# Substitutions in a minibinder against a Tephritidae DNA repair methyltransferase

An arginine stood out on a strand beside three consecutive leucines, putting a positive charge next to a hydrophobic patch. This site belonged to the target, methylated-DNA--protein-cysteine methyltransferase from Tephritidae, and a 66-residue minibinder faced it with two helices. All structures and binding outcomes here came from computation, not measurement.

Target sequence: MLGTKQVILKSFGNKKPVRISYGLVGSQFGDIVLGFLKDANDAICYLHFAESEDKENRTNNYESLLQKRWPNALLLEDLNQARILADRIFSKEDMILNVMVSGTPFQEAVWNELLKIPSGQTCTYGDIADRIGKPNAVRAVGTAVGSNEISIVIPCHRVVSKNGDIKYGGGRTRKINLLKYEKEKSQSGN

Starting binder sequence: NRPVERAEKRLRFAERQIVRFHEQLAYYRDEGNRETFEEVRRERRDGLRKLRAAQRRLRRARAAAQ

Predicted starting complex, target first:
Amino acid sequence: MLGTKQVILKSFGNKKPVRISYGLVGSQFGDIVLGFLKDANDAICYLHFAESEDKENRTNNYESLLQKRWPNALLLEDLNQARILADRIFSKEDMILNVMVSGTPFQEAVWNELLKIPSGQTCTYGDIADRIGKPNAVRAVGTAVGSNEISIVIPCHRVVSKNGDIKYGGGRTRKINLLKYEKEKSQSGN
Amino acid sequence: NRPVERAEKRLRFAERQIVRFHEQLAYYRDEGNRETFEEVRRERRDGLRKLRAAQRRLRRARAAAQ
């Protein structure tokens, strides 16, 4: 059960992280790899599912995947703080979460619009394109949604195609389970 | 050989962390930031333990493959 999250999104801009704390943490939707910045109020910069639903997750070395993303960062394992942060992400209570992203202005505009989609609701890619003032950029919106590096917290799973196709970096089944869970919780609020 | 390949990947990861520790130690030494320098030096101790463990794991995987 997910409470309402107020996400404060900031951008790296042209900078890159130099020190990233990380941990592998279990969740009801599968294991996740969290990367976060202790010197920036534990801002989340990386959240990926680590389980083997796709070819990239068949390796047992999630540290290598994180290093590929941030090849020049010092990676510091902190399982205790990763668990505390995951508990906040999946808390039933309302939480404030900090995230730090690295993207183009277009990508960041898309990700900001994703944050406005309430739990239990969905939008189409076309809806997002309209909201950013670029109604003819639906395919580019799809690419930007798929480039999200902070799963769950930036809720790219809440964007669906008009024709029902399911695409998700964490796997189709996981997106379906996330949406179902969020919808059941929103309905129980009546 | 998959066990050897996995052990080699772990060793390369541990080696990369040591390089990054040394880069940060040099930076904070040059900056005169003694407090942060000592913090990074303590963190490197854990990094060195992980490097040694990765080296042992690779040796065992290679021996088992013969």

The arginine was target R19, and the leucines were target L74, L75 and L76. Each candidate was made from, and compared with, the parent sequence, meaning the best design up to that point.

## 1. K9Q

Binder K9, on helix 1, only grazed target N61. With glutamine there, predicted affinity was higher, and K9Q was carried forward. Q9 lightly touched target N60, N61 and S64, while binder R10 gained a hydrogen bond to target N60. Hydrogen bonds were lost elsewhere, so the contacts did not fully explain the gain.

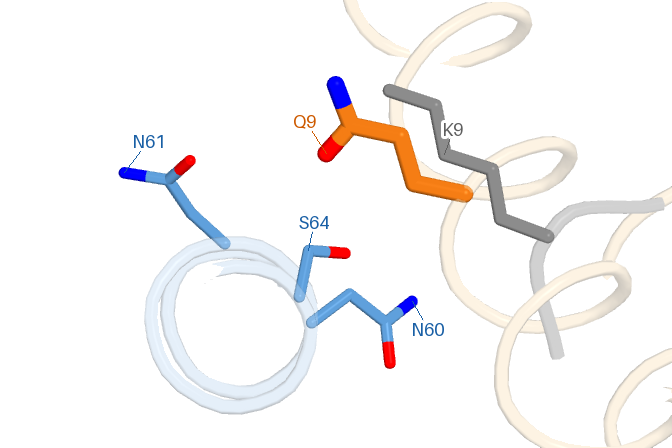
K9Q, with the old side chain in gray, the new one in orange, and target N60, N61 and S64 in blue. Here and below, any dashes link polar atoms that lie close in one sampled model; a bond that most other predictions lack is treated as absent in the text.

## 2. Q17T

On helix 1, binder Q17 lay against target L75 and hydrogen-bonded to its backbone. The threonine candidate ranked far lower. It could not be placed reliably on the target, possibly because a short, branched side chain could not reach that backbone.

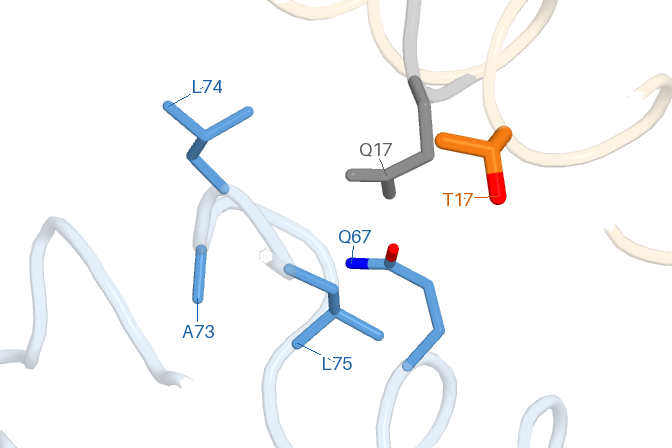
Q17T beside target Q67, A73, L74 and L75.

## 3. F13L

The ring of binder F13, on helix 1, rested against target E63, Q67 and L75. Leucine was expected to reduce affinity sharply. No dependable binding geometry emerged, suggesting that hydrophobicity alone could not replace the broad aromatic face.

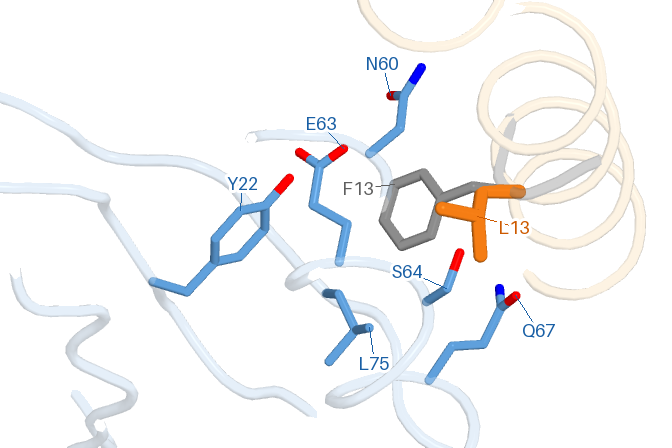
F13L laid onto the parent's pose, near target E63, Q67 and L75.

## 4. E39L

Binder E39, on helix 2, formed a salt bridge with target R19. Changing it to leucine was computed to be highly unfavorable. The binder's placement became uncertain, perhaps because that charge pair had helped to position the helix.

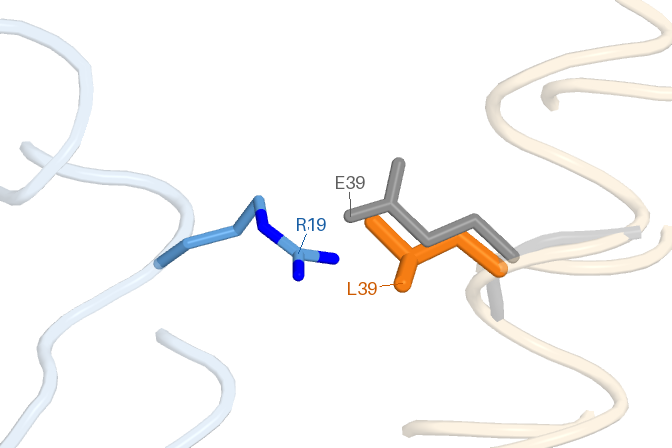
E39L superimposed on the parent's pose, with target R19.

## 5. Q24A

Binder Q24, on helix 1, contacted target L74 and hydrogen-bonded to the backbone of target V18. The alanine candidate scored far above the parent sequence and replaced it. A24 nestled against target P17 and L74, binder Y27 and Y28 reached target P17, and binder E43 gained a salt bridge to target K38. A smaller side chain may have let the helix settle more closely, outweighing the lost hydrogen bond.

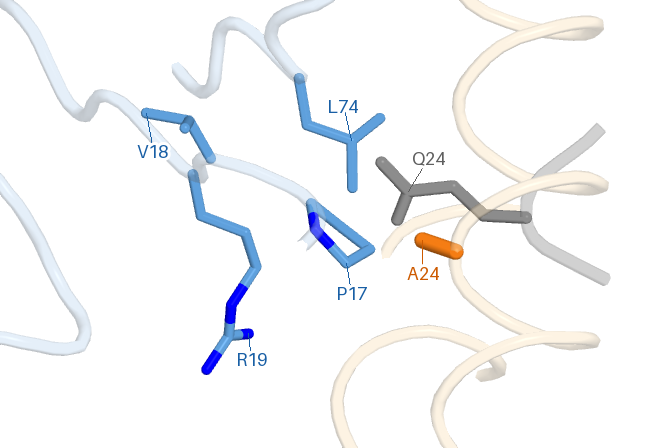
Q24A with target P17, V18, R19 and L74.

## 6. R6Y

Early in helix 1, binder R6 leaned on target N57. Tyrosine left predicted affinity about the same and was not kept. Y6 merely brushed target N60, while binder Q9 gained contact with target S64. This peripheral position apparently contributed little with either residue.

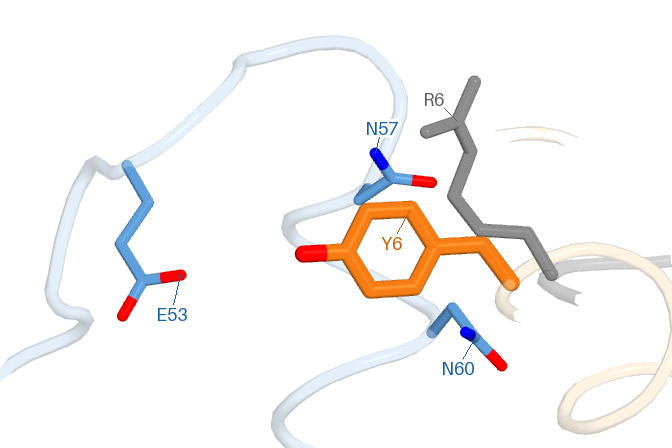
R6Y near target E53, N57 and N60.

## 7. Q17V

Valine replaced binder Q17, which still touched target L75 and bonded to its backbone. This candidate ranked lower. V17 only skimmed target L74, the binder shifted, and its F13 lost contact with target Q67 and L75. Valine is short like threonine and has no polar group, so both results pointed to a need for glutamine's long reach and amide tip.

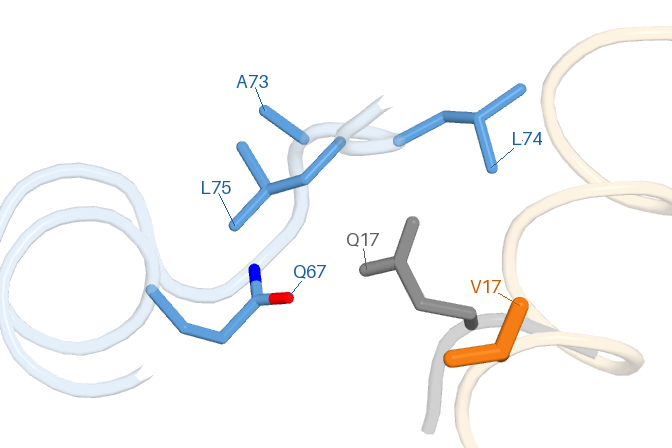
Q17V alongside target Q67, A73, L74 and L75.

## 8. R20E

Binder R20, on helix 1, hydrogen-bonded to the backbone of target loop residue P71 and lay along target N72 and L74. Predicted affinity was lower with glutamate. E20 contacted target N72, A73 and L74, but the hydrogen bond was gone. The likely reason was that a carboxylate cannot donate a hydrogen bond to a backbone carbonyl.

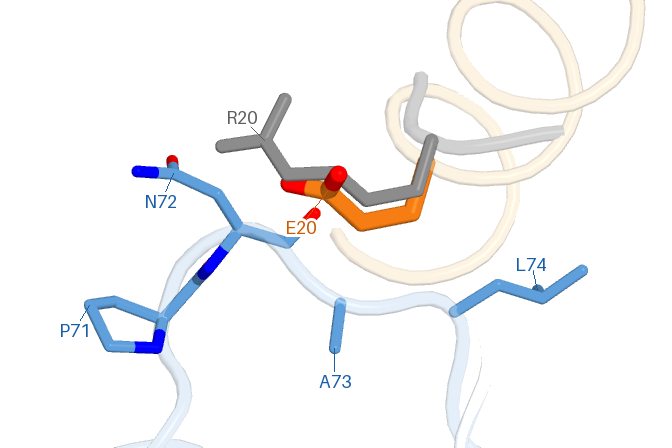
R20E with target P71, N72, A73 and L74.

## 9. R16L

On helix 1, binder R16 rested on target Q67. Leucine was computed to be favorable and joined K9Q/Q24A in the parent sequence. L16 touched the same residue, so no new partner explained the gain. Leucine may have supplied similar packing at a smaller cost in lost flexibility and burial of charge.

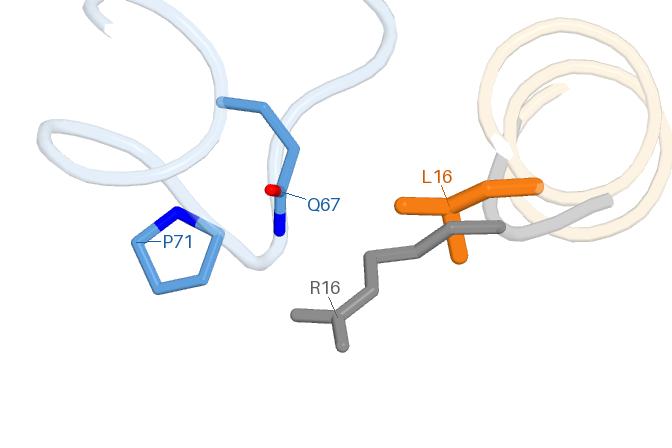
R16L beside target Q67 and P71.

## 10. A24S

In this parent sequence, binder A24 made only glancing contact with target V18 and L74. Serine ranked about equally, and alanine stayed. S24 made the same light contacts, suggesting that small size mattered more here than polarity.

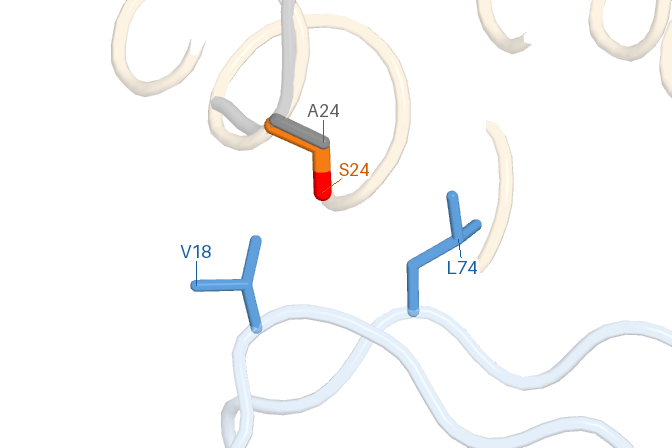
A24S near target V18 and L74.

## 11. R20F

Phenylalanine took the place of binder R20, which bonded to the backbone of target P71 and covered target N72, A73 and L74. The candidate scored far below the parent sequence. F20 touched all of those residues without a hydrogen bond, and binder L16 lost contact with target Q67. Covering the loop was apparently no substitute for bonding to it.

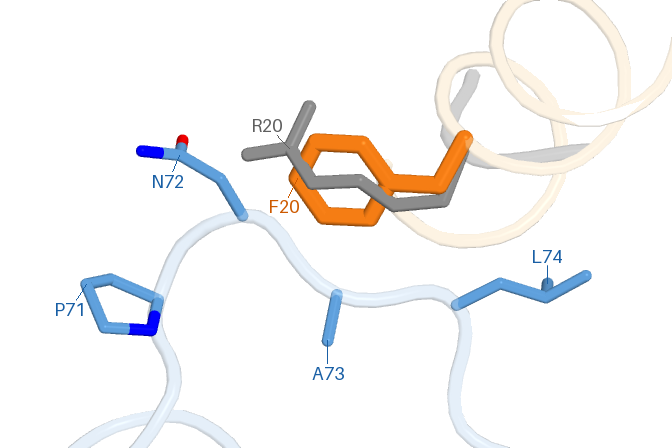
R20F beside target P71, N72, A73 and L74.

## 12. E43A

Binder E43, on helix 2, formed salt bridges with target R19 and K38 and touched target L76. Alanine was computed to be roughly neutral and was not adopted. A43 lost the bridges and scarcely reached target L76, while the backbone of binder F13 gained a hydrogen bond to target Q67. Gains elsewhere may have compensated, or binder E39 may have served the same positive residues well enough.

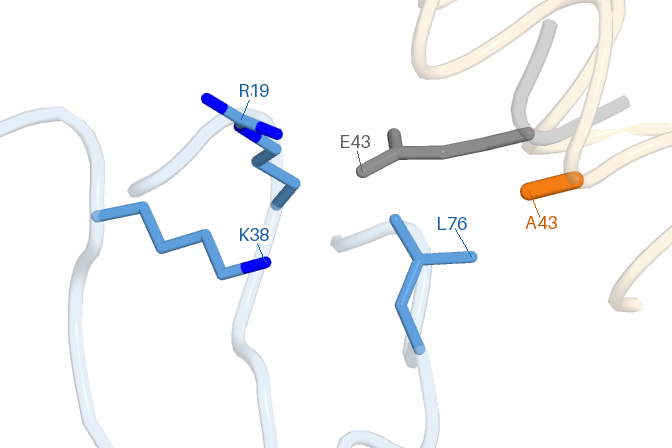
E43A with target R19, K38 and L76.

## 13. V40S

On helix 2, binder V40 sat against target R19. Serine was expected to reduce affinity. S40 hydrogen-bonded to that arginine, but binder Y28 lost its bond to target D39, and binder E39 and E43 lost their bridges to target K38. Nonpolar support for the arginine may have kept the surrounding polar contacts aligned.

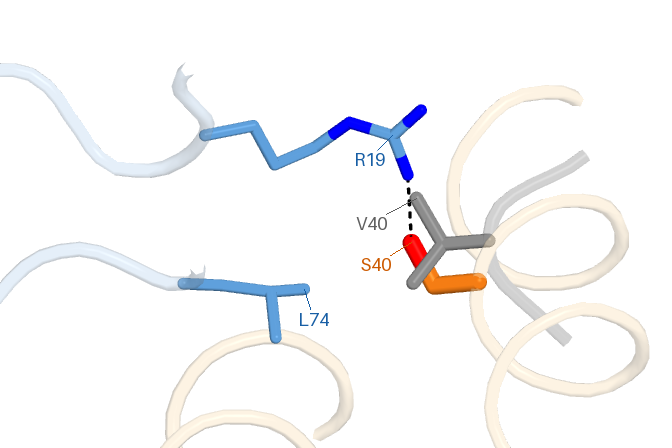
V40S near target R19 and L74.

## 14. R20T

Binder R20, which reached across target N72, A73 and L74 to the P71 backbone, was changed to threonine. Predicted affinity was much lower. T20 retained contact only with target A73 and L74, and several helix 2 contacts disappeared. Although threonine can donate a hydrogen bond, it was probably too short to reach target P71.

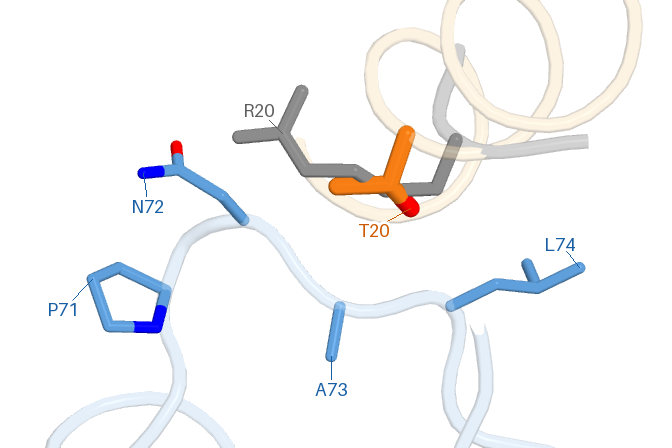
R20T alongside target P71, N72, A73 and L74.

## 15. R20W

Tryptophan replaced binder R20, the hydrogen-bond partner of target P71. This substitution was computed to be strongly unfavorable. W20 spread over target P17, V18, R19, A73 and L74 and bonded to the V18 backbone instead, while binder F21 lost contact with target L76. Every replacement tried for R20 had given up the bond to target P71, making that the likeliest shared cause.

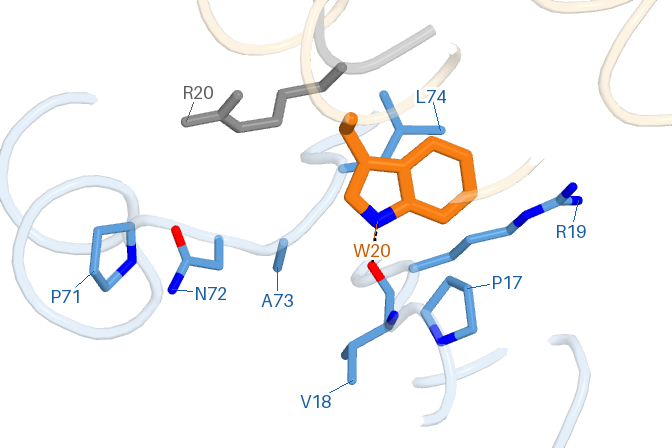
R20W with target P17 to R19 and P71 to L74.

## 16. Y27S

Late in helix 1, binder Y27 lay against target V18. The serine candidate ranked much lower. S27 had no persistent contact with the target, and binder Q9 lost its hydrogen bond to target S64. The large ring probably spanned a gap that serine could not.

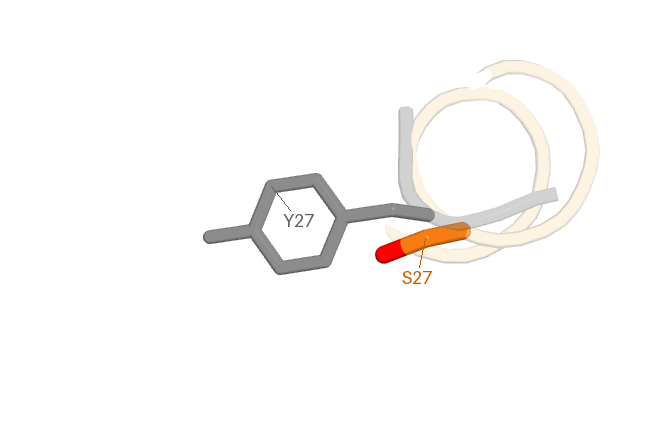
Y27S, with the parent binder laid onto the candidate's pose.

## 17. F13R

Arginine was substituted for binder F13, whose ring met target E63, Q67 and L75. The result scored below the parent sequence. R13 found no lasting partner, even with target E63 nearby, and binder L16 parted from target Q67. As with leucine, the surface seemed better suited to a flat aromatic ring.

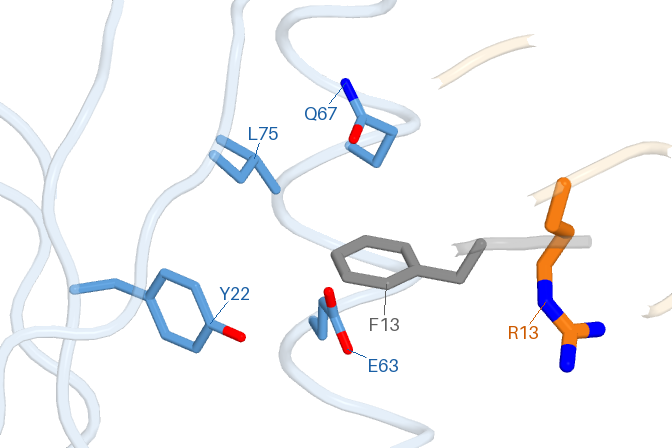
F13R near target Y22, E63, Q67 and L75.

## 18. K50Q

Binder K50, on helix 2, made a salt bridge with target E77. With glutamine, predicted affinity was far lower. Q50 only grazed target L76 and E77, and binder E39 lost its bridge to target K38. A neutral amide probably could not hold this part of the helix as the charge pair had.

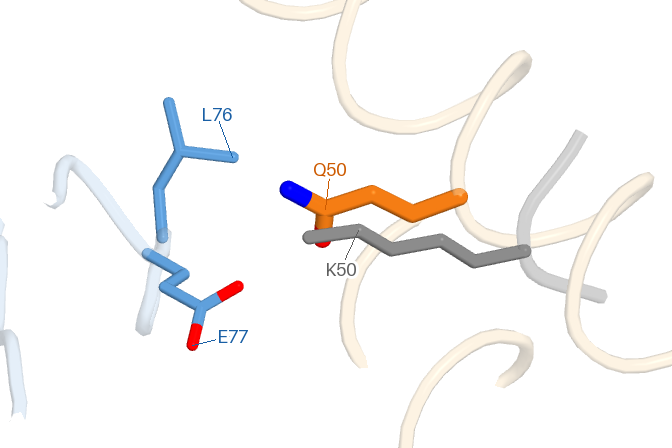
K50Q beside target L76 and E77.

## The resulting design and the target's preferences

The best design was candidate 9, carrying K9Q/R16L/Q24A. It ranked far higher than the starting binder, and its interface was predicted with confidence.

Final binder sequence: NRPVERAEQRLRFAELQIVRFHEALAYYRDEGNRETFEEVRRERRDGLRKLRAAQRRLRRARAAAQ

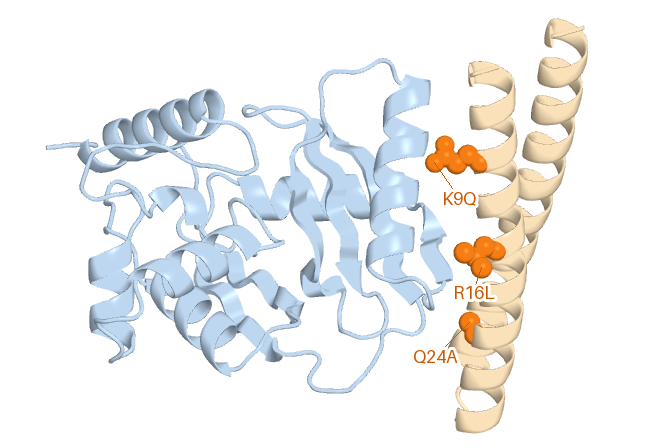
The whole final complex, with the target in pale blue, the binder in pale orange and the side chains changed by K9Q/R16L/Q24A as orange spheres.

On binder helix 1, the predictions favored aromatic rings at F13, against target E63, Q67 and L75, and at Y27, against target V18. They also favored long hydrogen-bond donors at binder Q17 and R20, reaching the target backbone at L75 and P71, respectively. Around these binder anchors, they preferred glutamine to lysine at position 9, leucine to arginine at 16, and a small residue at 24.

On binder helix 2, the predictions favored acidic E39 facing target R19 and K38, nonpolar V40 against target R19, and basic K50 opposite target E77. Binder positions 6 and 43 each tolerated the one substitution tried. The changes to avoid, judged by predicted affinity, were removing the binder's rings at 13 or 27, shortening Q17, replacing R20, making V40 small and polar, and neutralizing E39 or K50.